The target is S-adenosylmethionine decarboxylase, from a viral metagenome.

Target sequence: MSVGKHIILDLYDVNNEILQSINTSTLYIFNDFIDHILKTANIHLLSKNIHFFDFNHENKKIDGAFTALYLLSESHLSIHTWPEKRYIAIDIFTCGNCNVEYIAQRFIDYFEPKNKKLTLLERGKYPK

Starting binder, an antibody Fv with heavy chain (HC) and light chain (LC), each numbered sequentially: VH: DVQLQESGPSLVKPSQTLSLTCSVTGDSVTSNVWSWIRKFPGNRLEYMGYVNFDGGTEYNPSLKSRISITRDTSKNQYYLDLNSVTTEDTATYYCANQGFDYWGQGTLVTVSA VL: DIVLTQSPATLSVTPGNSVSLSCRASQSVYIFVHWYQQKSHESPRLLIKAADMRASGIPSRFSGSGSGTDFTLSINSVETEDFGMYFCQQVLRPPPTFGGGTKLEIK

Modelled complex:
Amino acid sequence: MSVGKHIILDLYDVNNEILQSINTSTLYIFNDFIDHILKTANIHLLSKNIHFFDFNHENKKIDGAFTALYLLSESHLSIHTWPEKRYIAIDIFTCGNCNVEYIAQRFIDYFEPKNKKLTLLERGKYPK
Amino acid sequence: DVQLQESGPSLVKPSQTLSLTCSVTGDSVTSNVWSWIRKFPGNRLEYMGYVNFDGGTEYNPSLKSRISITRDTSKNQYYLDLNSVTTEDTATYYCANQGFDYWGQGTLVTVSA
Amino acid sequence: DIVLTQSPATLSVTPGNSVSLSCRASQSVYIFVHWYQQKSHESPRLLIKAADMRASGIPSRFSGSGSGTDFTLSINSVETEDFGMYFCQQVLRPPPTFGGGTKLEIK
């Protein structure tokens, strides 16, 4: 019996209007989205840390470039964005009876990617 | 325990600048995103704009370039300036944070000759 | 700008009965609708954020639902203190915009 489920979610060709609207002035909107999906999934948020980058890898000003880590009561959620590539990397690790697929779908709904890769892993199974 | 209080004139003549102050207590003016909203006669609410953590601003396009929102960190206040007012700018003006869970009491400003 | 259409404009109700107030957006705002109560001579009071999350201190008889373009505020067993104006607001697509309001009045 596994301890938890881990989704590795890659979002490609995301809607950059949505992604680039996420910045320090509008962060409360994204925070409300996160709070909503975690509450609906019955997952308790313990703490969060979000860092915005003012410039991309090529030293050009850019909105929507951030890294975020969310500490959950038995797990974590992490988000890393590359608006210049229209790409978002998301890790969702939750307890085994939590609906991790629901959370992944909410990110897909929010960012409207044209393509995605979803890998589901079971964690905490005793090795043979 | 964040509290907001609007202050300024209750009467402004057409073509003048409407200037309002929001005094913030219980939080630093640099620790939040602060906004102005107005309510016209007839219950229509309009979002006017904000000043953010670093003093940057965003304004409702409907107000074009006649709005300015500024702050004074030493007084813990932020301000609304609305230039070239007309009678159509008569409204109750509110200050609020951008999460909209803290509002001032509102101040009625009448624009009249 | 996103237009929010609230209906009905006026809703008459006997205390103890339940009501639903509607807010329709001209285009999708996902879940990002807030609801406010405003009584005479008072500032707006945030009731619901993000469609269905009650703000701090709001009684459980208030609830919200909806996503996309159609949103509902429900008040279960209306109390006499609940009469006043109710506004919806979208916050996803700049500039934030408000609905025209629904007046809740005693029948």
């Amino acid at each position: 019996m596994s301890v938890g489920k881990h989704i590795i979610l890659d979002l490609y060709d995301v809607n950059n209007e949505i992604l680039q609207s996420i910045n320090t002035s509008t962060l409360y909107i994204f925070n409300d989205f996160i709070d909503h999906i975690l509450k609906t999934a019955n997952i308790h948020l313990l703490s969060k840390n979000i860092h915005f980058f003012d410039f991309n890898h090529e030293n050009k000003k850019i909105d929507g470039a951030f890294t975020a880590l969310y500490l959950l009561s038995e797990s974590h959620l992490s988000i890393h964005t590359w608006p210049e590539k229209r790409y978002i990397a998301i890790d969702i690790f939750t307890c085994g009876n939590c609906n991790v697929e629901y959370i992944a779908q909410r990110f897909i709904d929010y960012f409207e990617p044209k393509n995605k890769k979803l890998t589901l892993l079971e964690r905490g199974k005793y090795p043979k | 325990d964040v509290q907001l209080q609007e202050s300024g004139p209750s009467l402004v003549k057409p073509s003048q600048t409407l200037s309002l102050t929001c005094s913030v207590t219980g939080d630093s003016v640099t620790s939040n995103v602060w906004s102005w909203i107005r309510k016209f006669p007839g219950n229509r609410l309009e979002y006017m704009g904000y000043v953010n953590f670093d003093g940057g601003t965003e304004y409702n396009p409907s107000l074009k370039s006649r709005i300015s929102i500024t702050r004074d960190t030493s007084k813990n206040q932020y301000y609304l300036d609305l230039n070239s007012v007309t009678t159509e700018d008569t409204a109750t003006y509110y200050c609020a944070n951008q999460g909209f869970d803290y509002w001032g009491q509102g101040t009625l400003v009448t624009v009249s000759a | 700008d996103i237009v929010l259409t609230q209906s009905p404009a006026t809703l008459s109700v006997t205390p103890g009965n339940s009501v639903s107030l509607s807010c329709r957006a001209s285009q999708s705002v996902y879940i990002f609708v807030h609801w406010y109560q405003q009584k005479s001579h008072e500032s707006p009071r945030l009731l619901i954020k993000a469609a269905d999350m009650r703000a701090s201190g709001i009684p459980s008889r208030f609830s919200g639902s909806g996503s996309g373009t159609d949103f509902t505020l429900s008040i279960n067993s209306v109390e006499t203190e609940d009469f006043g104006m109710y506004f919806c607001q979208q916050v996803l697509r700049p500039p934030p915009t408000f609905g025209g309001g629904t007046k809740l009045e005693i029948k």

No one has measured binding here: the structures and the effects of every change are computed by a model.

Round 1 takes the starting Fv as the working design and makes two replacements, LC F32W and LC K49R. The pair is predicted to bind worse, so the working design stays as it is. Before the change, LC F32 packs against target I29, F33 and Y110, while LC K49 forms a salt bridge with target D32. Afterwards the model cannot place either new side chain reliably. Arginine keeps the positive charge, so a likelier problem, by inference, is fitting tryptophan's extra bulk where phenylalanine sat. The round does not separate the two.

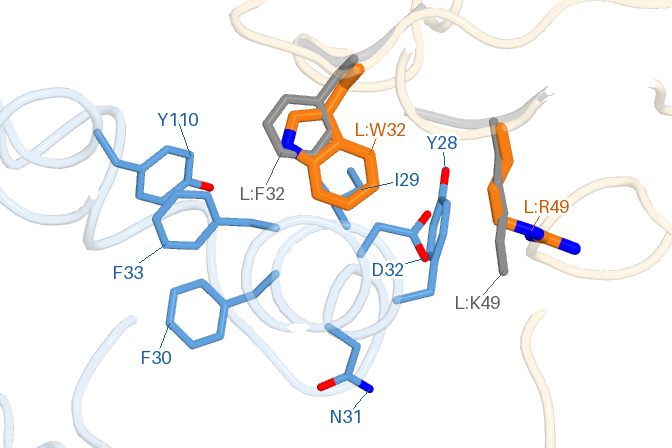
Close-up of LC F32W and LC K49R laid onto the earlier design's pose, with the old side chains gray, the new ones orange and target residues including I29, D32, F33 and Y110 blue. Throughout, dashed lines are the polar contacts of just the one model drawn; only those that persist from model to model count as bonds in the text.

Round 2 pairs HC V33H with LC F32W. This combination is computed to be unfavorable, and the working design is kept. HC V33 is a small hydrophobic residue resting on target S25; LC F32 has the aromatic and aliphatic neighbors described in round 1. Neither replacement gets a dependable position in the model. Histidine is larger and more polar than valine, which may suit the spot less well, but that is an inference, and the tryptophan could equally account for the loss.

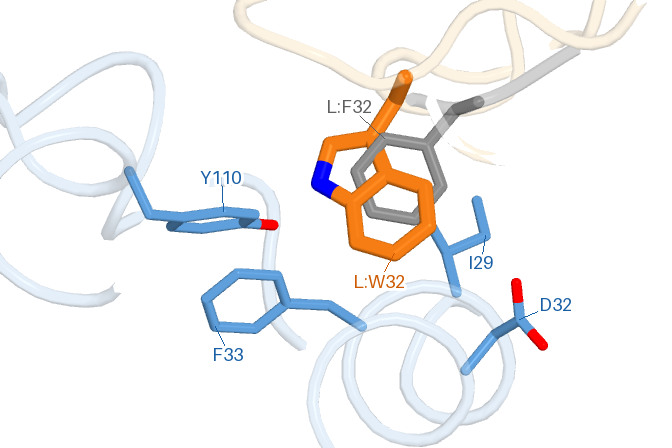
Close-up of LC F32W near target residues I29, D32, F33 and Y110.

Round 3 brings HC F100Q and LC Y30L. The modelled interaction stays about as strong as before, and neither change is carried forward. HC F100 makes only slight contact with target Y28, and Q100 makes no lasting contact at all. LC Y30 packs on target F33 and Y110; L30 gives up F33 and grazes I18, Y110 and E112 instead. One inference is that HC F100 has little to lose, being so lightly engaged. The contacts do not explain why the weaker packing at LC 30 carries no visible cost.

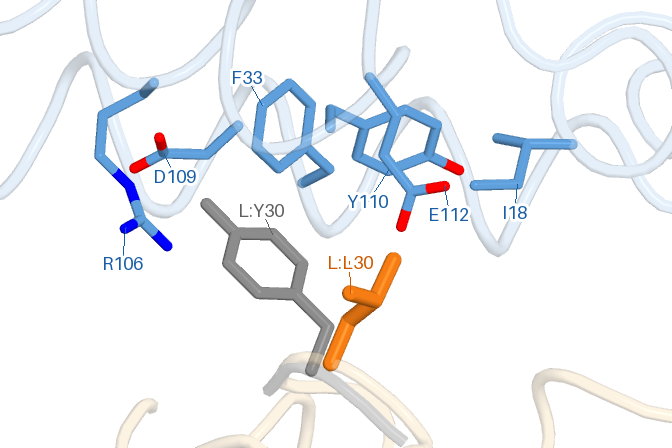
Close-up of LC Y30L with target residues F33, Y110, I18 and E112.

Round 4 tries HC Y50P together with HC G99E. No real difference from the working design is predicted, so the working design remains. HC Y50 lies against target S25, and HC G99, having no side chain, just brushes Y28. The model is unsure where either P50 or E99 goes. With the new positions uncertain, the contacts offer no explanation for the even result, and a gain from one replacement could be hiding a loss from the other.

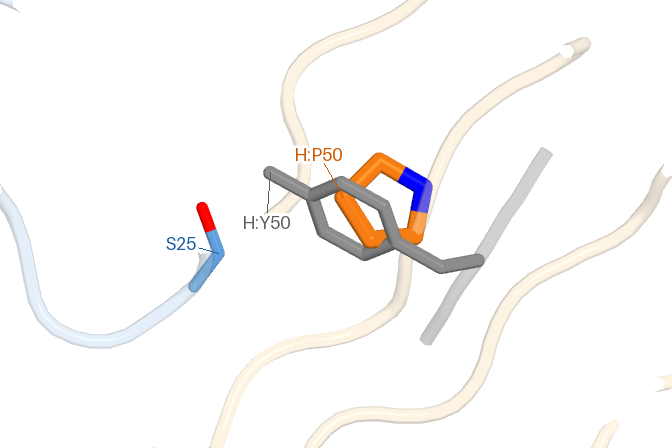
Close-up of HC Y50P beside target residue S25.

Round 5 combines HC F100M and LC M53F. The pair is predicted to bind worse and is set aside. HC F100 is the lightly engaged residue near target Y28, whereas LC M53 packs on target H36. Neither M100 nor F53 is placed with confidence. Phenylalanine is more rigid than methionine, so it may adapt less easily to the surface around H36. That is only an inference, and HC F100M could be responsible instead.

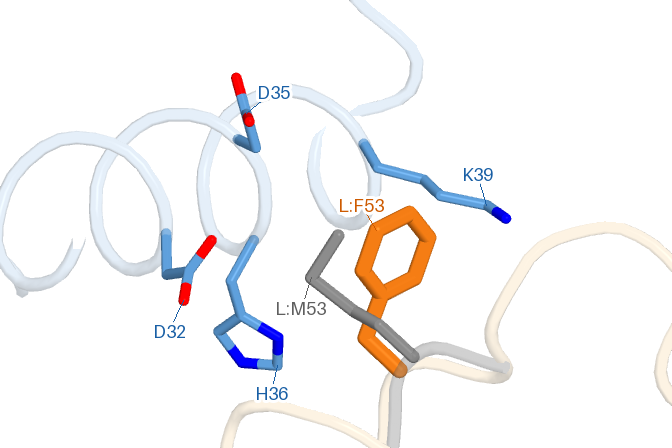
Close-up of LC M53F with target residues H36, D32, D35 and K39.

Round 6 changes two neighbors in the same light-chain loop, LC Y30F and LC F32I. The modelled interaction gets much stronger, and both replacements enter the working design. F30 keeps the packing on target F33 and Y110 that Y30 had, and adds R106 and D109. I32 keeps Y110 but gives up I29 and F33. Nearby, LC A50 now packs on target H36. Losing the tyrosine's polar hydroxyl plausibly suits a position facing F33 and Y110. The two changes arrive together, so the gain belongs to the pair.

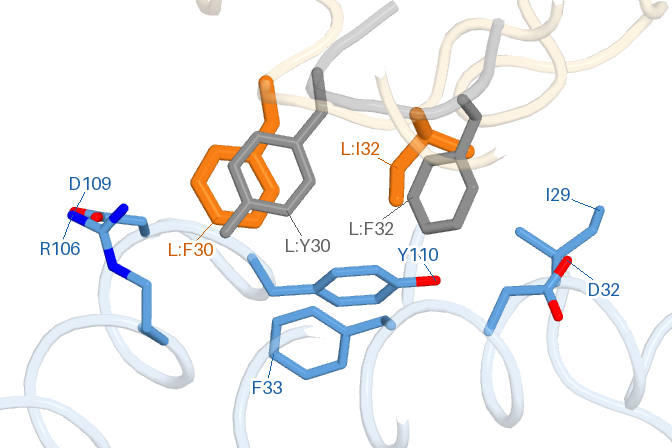
Close-up of LC Y30F and LC F32I with target residues F33, R106, D109, Y110 and I29.

Round 7 makes one replacement in each chain, HC G99P and LC V91L. Together they are computed to be highly favorable, and both join the working design. HC G99 only brushes target Y28, while P99 packs on it, and the neighboring HC Q98 gains a hydrogen bond to Y28. In the light chain, L91 packs on target I29 as V91 did, and LC P94 now packs on E17. Leucine is larger than valine, so it may cover the hydrophobic I29 more fully. That is an inference about one half of a pair the round does not split.

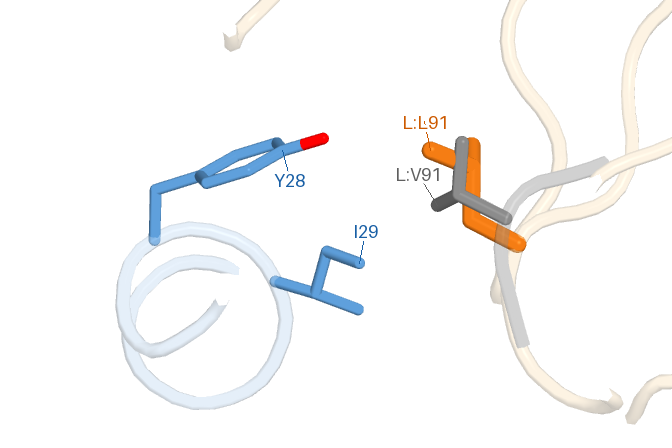
Close-up of LC V91L with target residues I29 and Y28.

Round 8 tests HC F53N and LC D52N. The modelled interaction gets far weaker, so the working design is unchanged. HC F53 lightly touches target T24 and S25; LC D52 hydrogen-bonds to target H36. The model finds no trustworthy position for either asparagine. At LC 52, the replacement is close in size but removes a negative charge, and a histidine may well favor that charge. This is an inference, and HC F53N may also contribute.

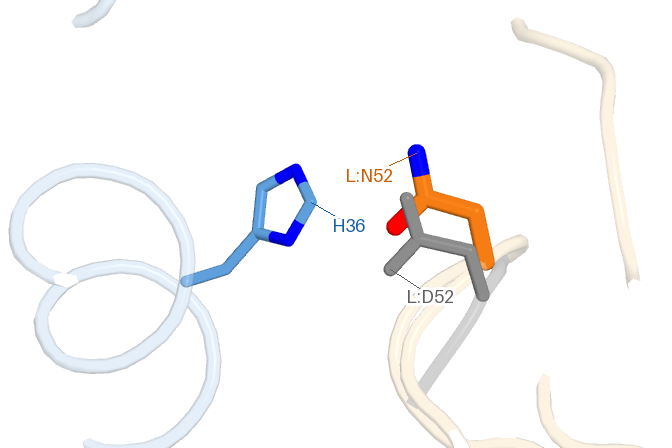
Close-up of LC D52N beside target residue H36.

Round 9 pairs LC F30V with LC R93P. It is predicted to bind worse, and the working design is retained. F30 packs on target F33, R106, D109 and Y110, but V30 reaches only D109. R93 has a salt bridge with target E112; P93 packs on E17 instead, and LC P94 loses its own contact there. Some contacts appear in return: LC I31 and LC I32 pack on F33, and the backbone of LC A50 hydrogen-bonds to H36. Uncharged proline cannot replace the salt bridge, which is one plausible reason for the loss.

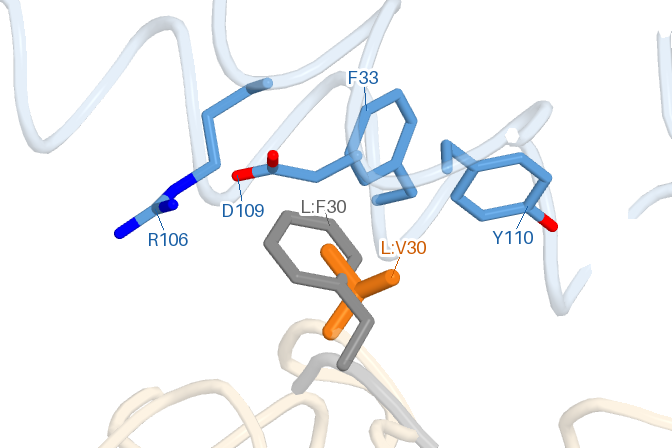
Close-up of LC F30V with target residues F33, R106, D109 and Y110.

Round 10 is a heavy-chain pair, HC Y50W and HC Q98T. It comes out as strongly unfavorable in the computation, and neither replacement is kept. W50 packs on target S25, just as Y50 does. At position 98, the glutamine both packs on target Y28 and hydrogen-bonds to it, whereas T98 only packs. Threonine is shorter, so it may not reach far enough for the hydrogen bond. By inference that lost bond matters, though the tryptophan's part remains unknown.

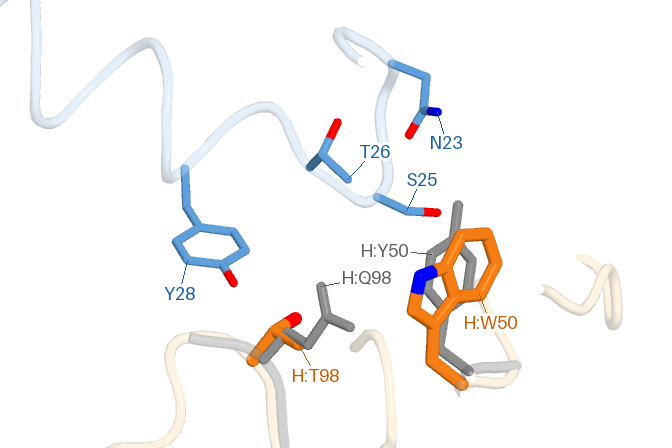
Close-up of HC Q98T and HC Y50W with target residues Y28, S25, N23 and T26.

Round 11 changes LC I32L and LC D52N. The result is predicted to bind far worse, leaving the working design in place. Yet the local contacts look good: L32 packs on target Y110, as I32 does, and adds I29, while N52 keeps the hydrogen bond to H36. What disappears is the hydrogen bond from HC Q98 to Y28, on the other chain. Asparagine lacks aspartate's negative charge, and that could matter beside H36 even with the hydrogen bond intact. The contacts alone do not account for so large a drop.

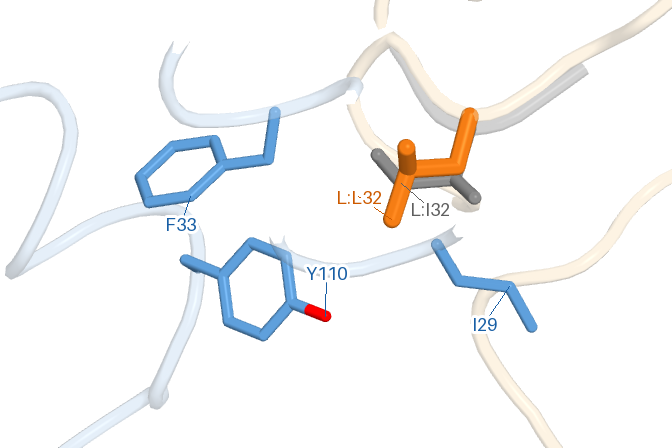
Close-up of LC I32L with target residues I29, Y110 and F33.

Round 12 introduces LC F30Y and LC L91V, which puts the starting residues back at both positions. The modelled interaction becomes much weaker, and the working design stands. Y30 packs on target F33, D109 and Y110 but loses R106. V91 packs on I29, as L91 does. The hydrogen bond from HC Q98 to Y28 is also lost. Valine is smaller than leucine and may cover I29 less well, an inference that leaves the share due to Y30 open.

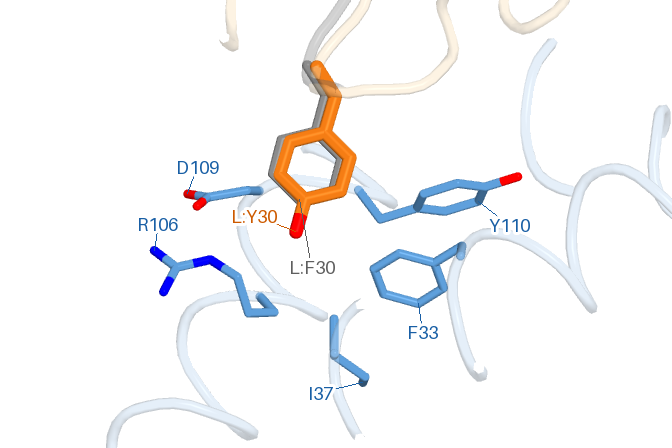
Close-up of LC F30Y with target residues F33, D109, Y110, R106 and I37.

Round 13 sets LC F30Y beside LC P94G. The pair is computed to be unfavorable, and the working design carries on unaltered. Y30 again keeps F33, D109 and Y110 without R106. P94 packs on target E17 and S21, while G94 has no lasting contact with the target. Glycine has no side chain to fill that space, which plausibly explains part of the loss. Y30 may supply the rest.

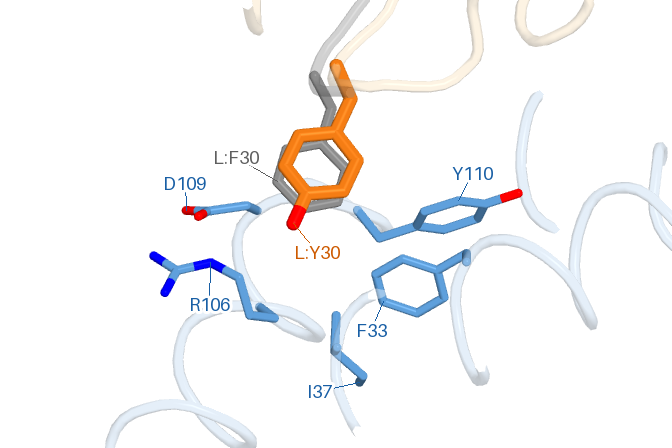
Close-up of LC F30Y with target residues F33, D109, Y110, R106 and I37.

Round 14 joins HC Y50L to LC P94S. Binding is predicted to be worse, so both are dropped. L50 packs on target S25 as Y50 does, and HC E58 picks up a hydrogen bond to N23. In the light chain, S94 loses the contacts P94 makes with E17 and S21. Serine is smaller and more polar than proline, so it may be a poorer packing partner here. The new bond at N23 evidently does not make up the difference in the model.

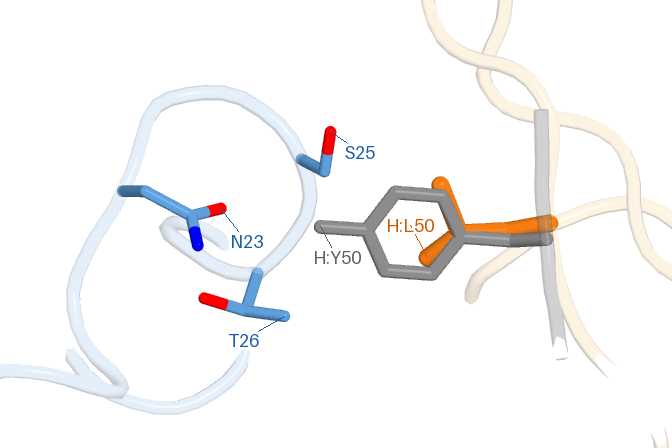
Close-up of HC Y50L with target residues S25, N23 and T26.

Round 15 alters HC Y50T and HC N52A. The modelled interaction gets weaker, and the working design holds. T50 still packs on target S25. N52 hydrogen-bonds to S25; A52 packs on T24 and S25 instead. Elsewhere, HC E58 hydrogen-bonds to N23 and HC F100 packs on Y28. Alanine's side chain cannot form a hydrogen bond, so the loss at S25 is a reasonable suspect, although the smaller residue at HC 50 may matter too.

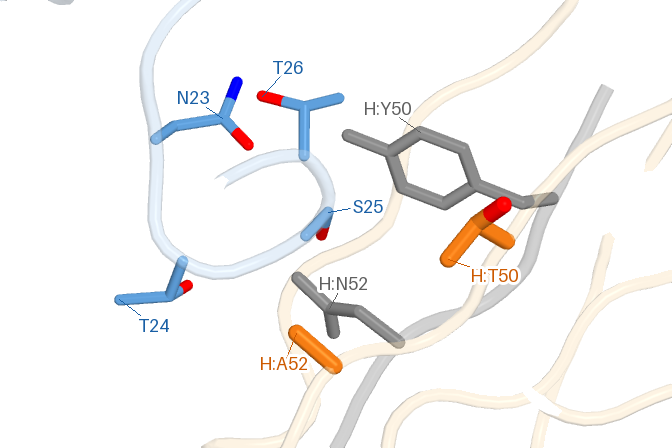
Close-up of HC Y50T and HC N52A with target residues S25, T24, N23 and T26.

Round 16 swaps in HC P99L and LC M53I. This is predicted to bind far worse, and the working design does not change. Both new residues hold their predecessors' contacts: L99 packs on target Y28 and I53 on H36. The hydrogen bonds shift around HC Q98, whose side chain leaves Y28 for the backbone of S25 while its own backbone bonds to Y28. With so much contact preserved, the contacts do not explain the size of the loss.

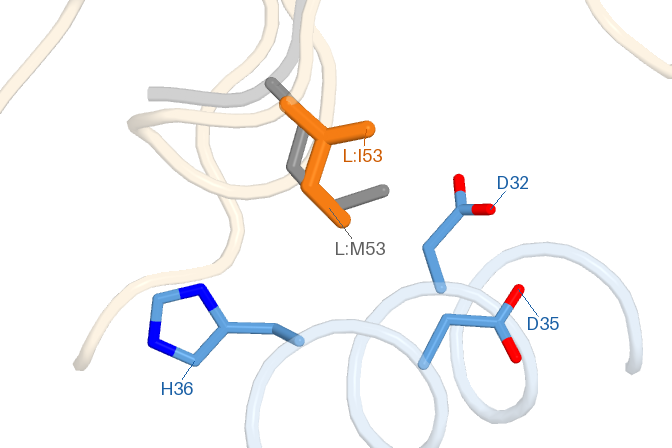
Close-up of LC M53I with target residues H36, D32 and D35.

Round 17 pairs HC Y50V with LC L91A. The combination is computed to be unfavorable and is not carried forward. V50 scarcely touches target S25, and A91 packs on I29 with a much smaller side chain. HC N52 moves its hydrogen bond from S25 to T24 while packing on S25, HC E58 gains one to N23, and HC Q98 loses its bond to Y28. Both replacements are smaller than what they replace, so thinner coverage of the target is a plausible cause.

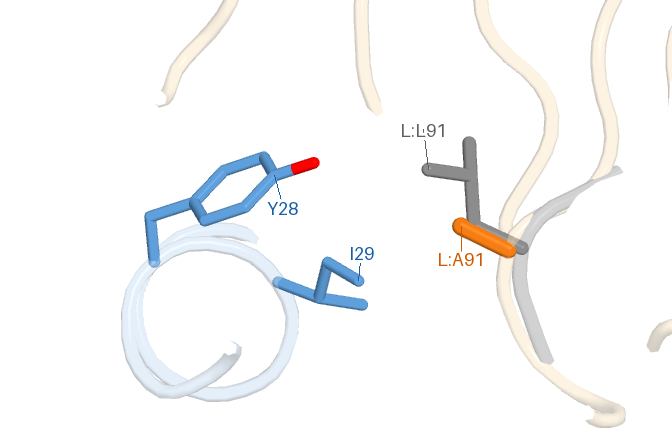
Close-up of LC L91A with target residues I29 and Y28.

The best design overall is the one reached in round 7. It differs from the start by HC G99P, LC Y30F, LC F32I and LC V91L, and it is predicted to bind far better than the starting Fv.

Final sequence: VH: DVQLQESGPSLVKPSQTLSLTCSVTGDSVTSNVWSWIRKFPGNRLEYMGYVNFDGGTEYNPSLKSRISITRDTSKNQYYLDLNSVTTEDTATYYCANQPFDYWGQGTLVTVSA VL: DIVLTQSPATLSVTPGNSVSLSCRASQSVFIIVHWYQQKSHESPRLLIKAADMRASGIPSRFSGSGSGTDFTLSINSVETEDFGMYFCQQLLRPPPTFGGGTKLEIK

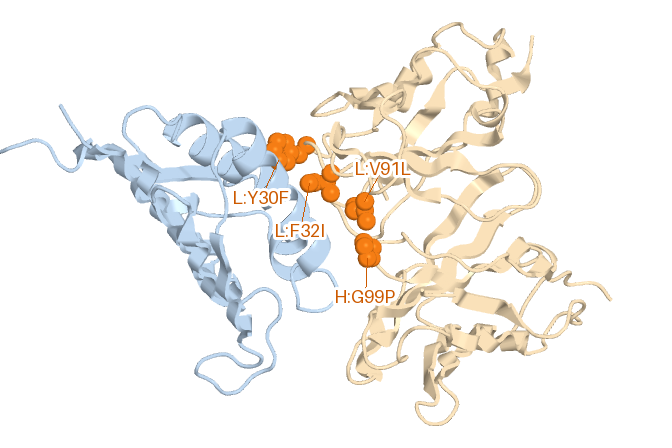
The whole final complex, with the target pale blue, the binder pale orange and the side chains that differ from the start shown as orange spheres.

What does this target want from a binder? Every round changes two residues at once, so these are leanings in the predictions, not isolated effects.

The light chain carries much of the interface. At LC 30, the predictions favor phenylalanine against target F33, R106, D109 and Y110; valine and a return to tyrosine both appear in weaker pairs. LC 32 favors isoleucine next to Y110, and pairs containing tryptophan or leucine do worse. LC 91 favors leucine on I29, with valine and alanine both in losing pairs. LC 94 favors proline against E17 and S21, rather than glycine or serine.

Charge deserves care. LC K49 faces D32 and LC R93 faces E112, so positive side chains are sensible choices there. LC D52 pairs with H36, and both rounds that neutralize it lose heavily. LC M53 also rests on H36, and neither phenylalanine nor isoleucine appears in a better design.

On the heavy chain, the predictions favor proline at 99, packed on Y28, beside a glutamine at 98 that can hydrogen-bond to the same residue. HC N52 is worth keeping for its hydrogen bond to S25. HC Y50 also sits on S25, and none of its five replacements comes with an improvement, though the proline pair, tried in the starting design, breaks even. HC V33 suits its small contact with S25, on the evidence of a single pair. HC F100 looks less critical, since its change to glutamine comes at no predicted cost in one pair.

In short, the predictions favor well-fitted hydrophobic side chains around I29, F33 and Y110, charges matched to D32, E112 and H36, and a hydrogen bond to Y28. They advise against oversized aromatics at LC 32, undersized residues at LC 91 and LC 94, and the loss of charge at LC 52. Keeping a contact is not enough by itself: rounds 11 and 16 preserve most of theirs and are still predicted to be far worse.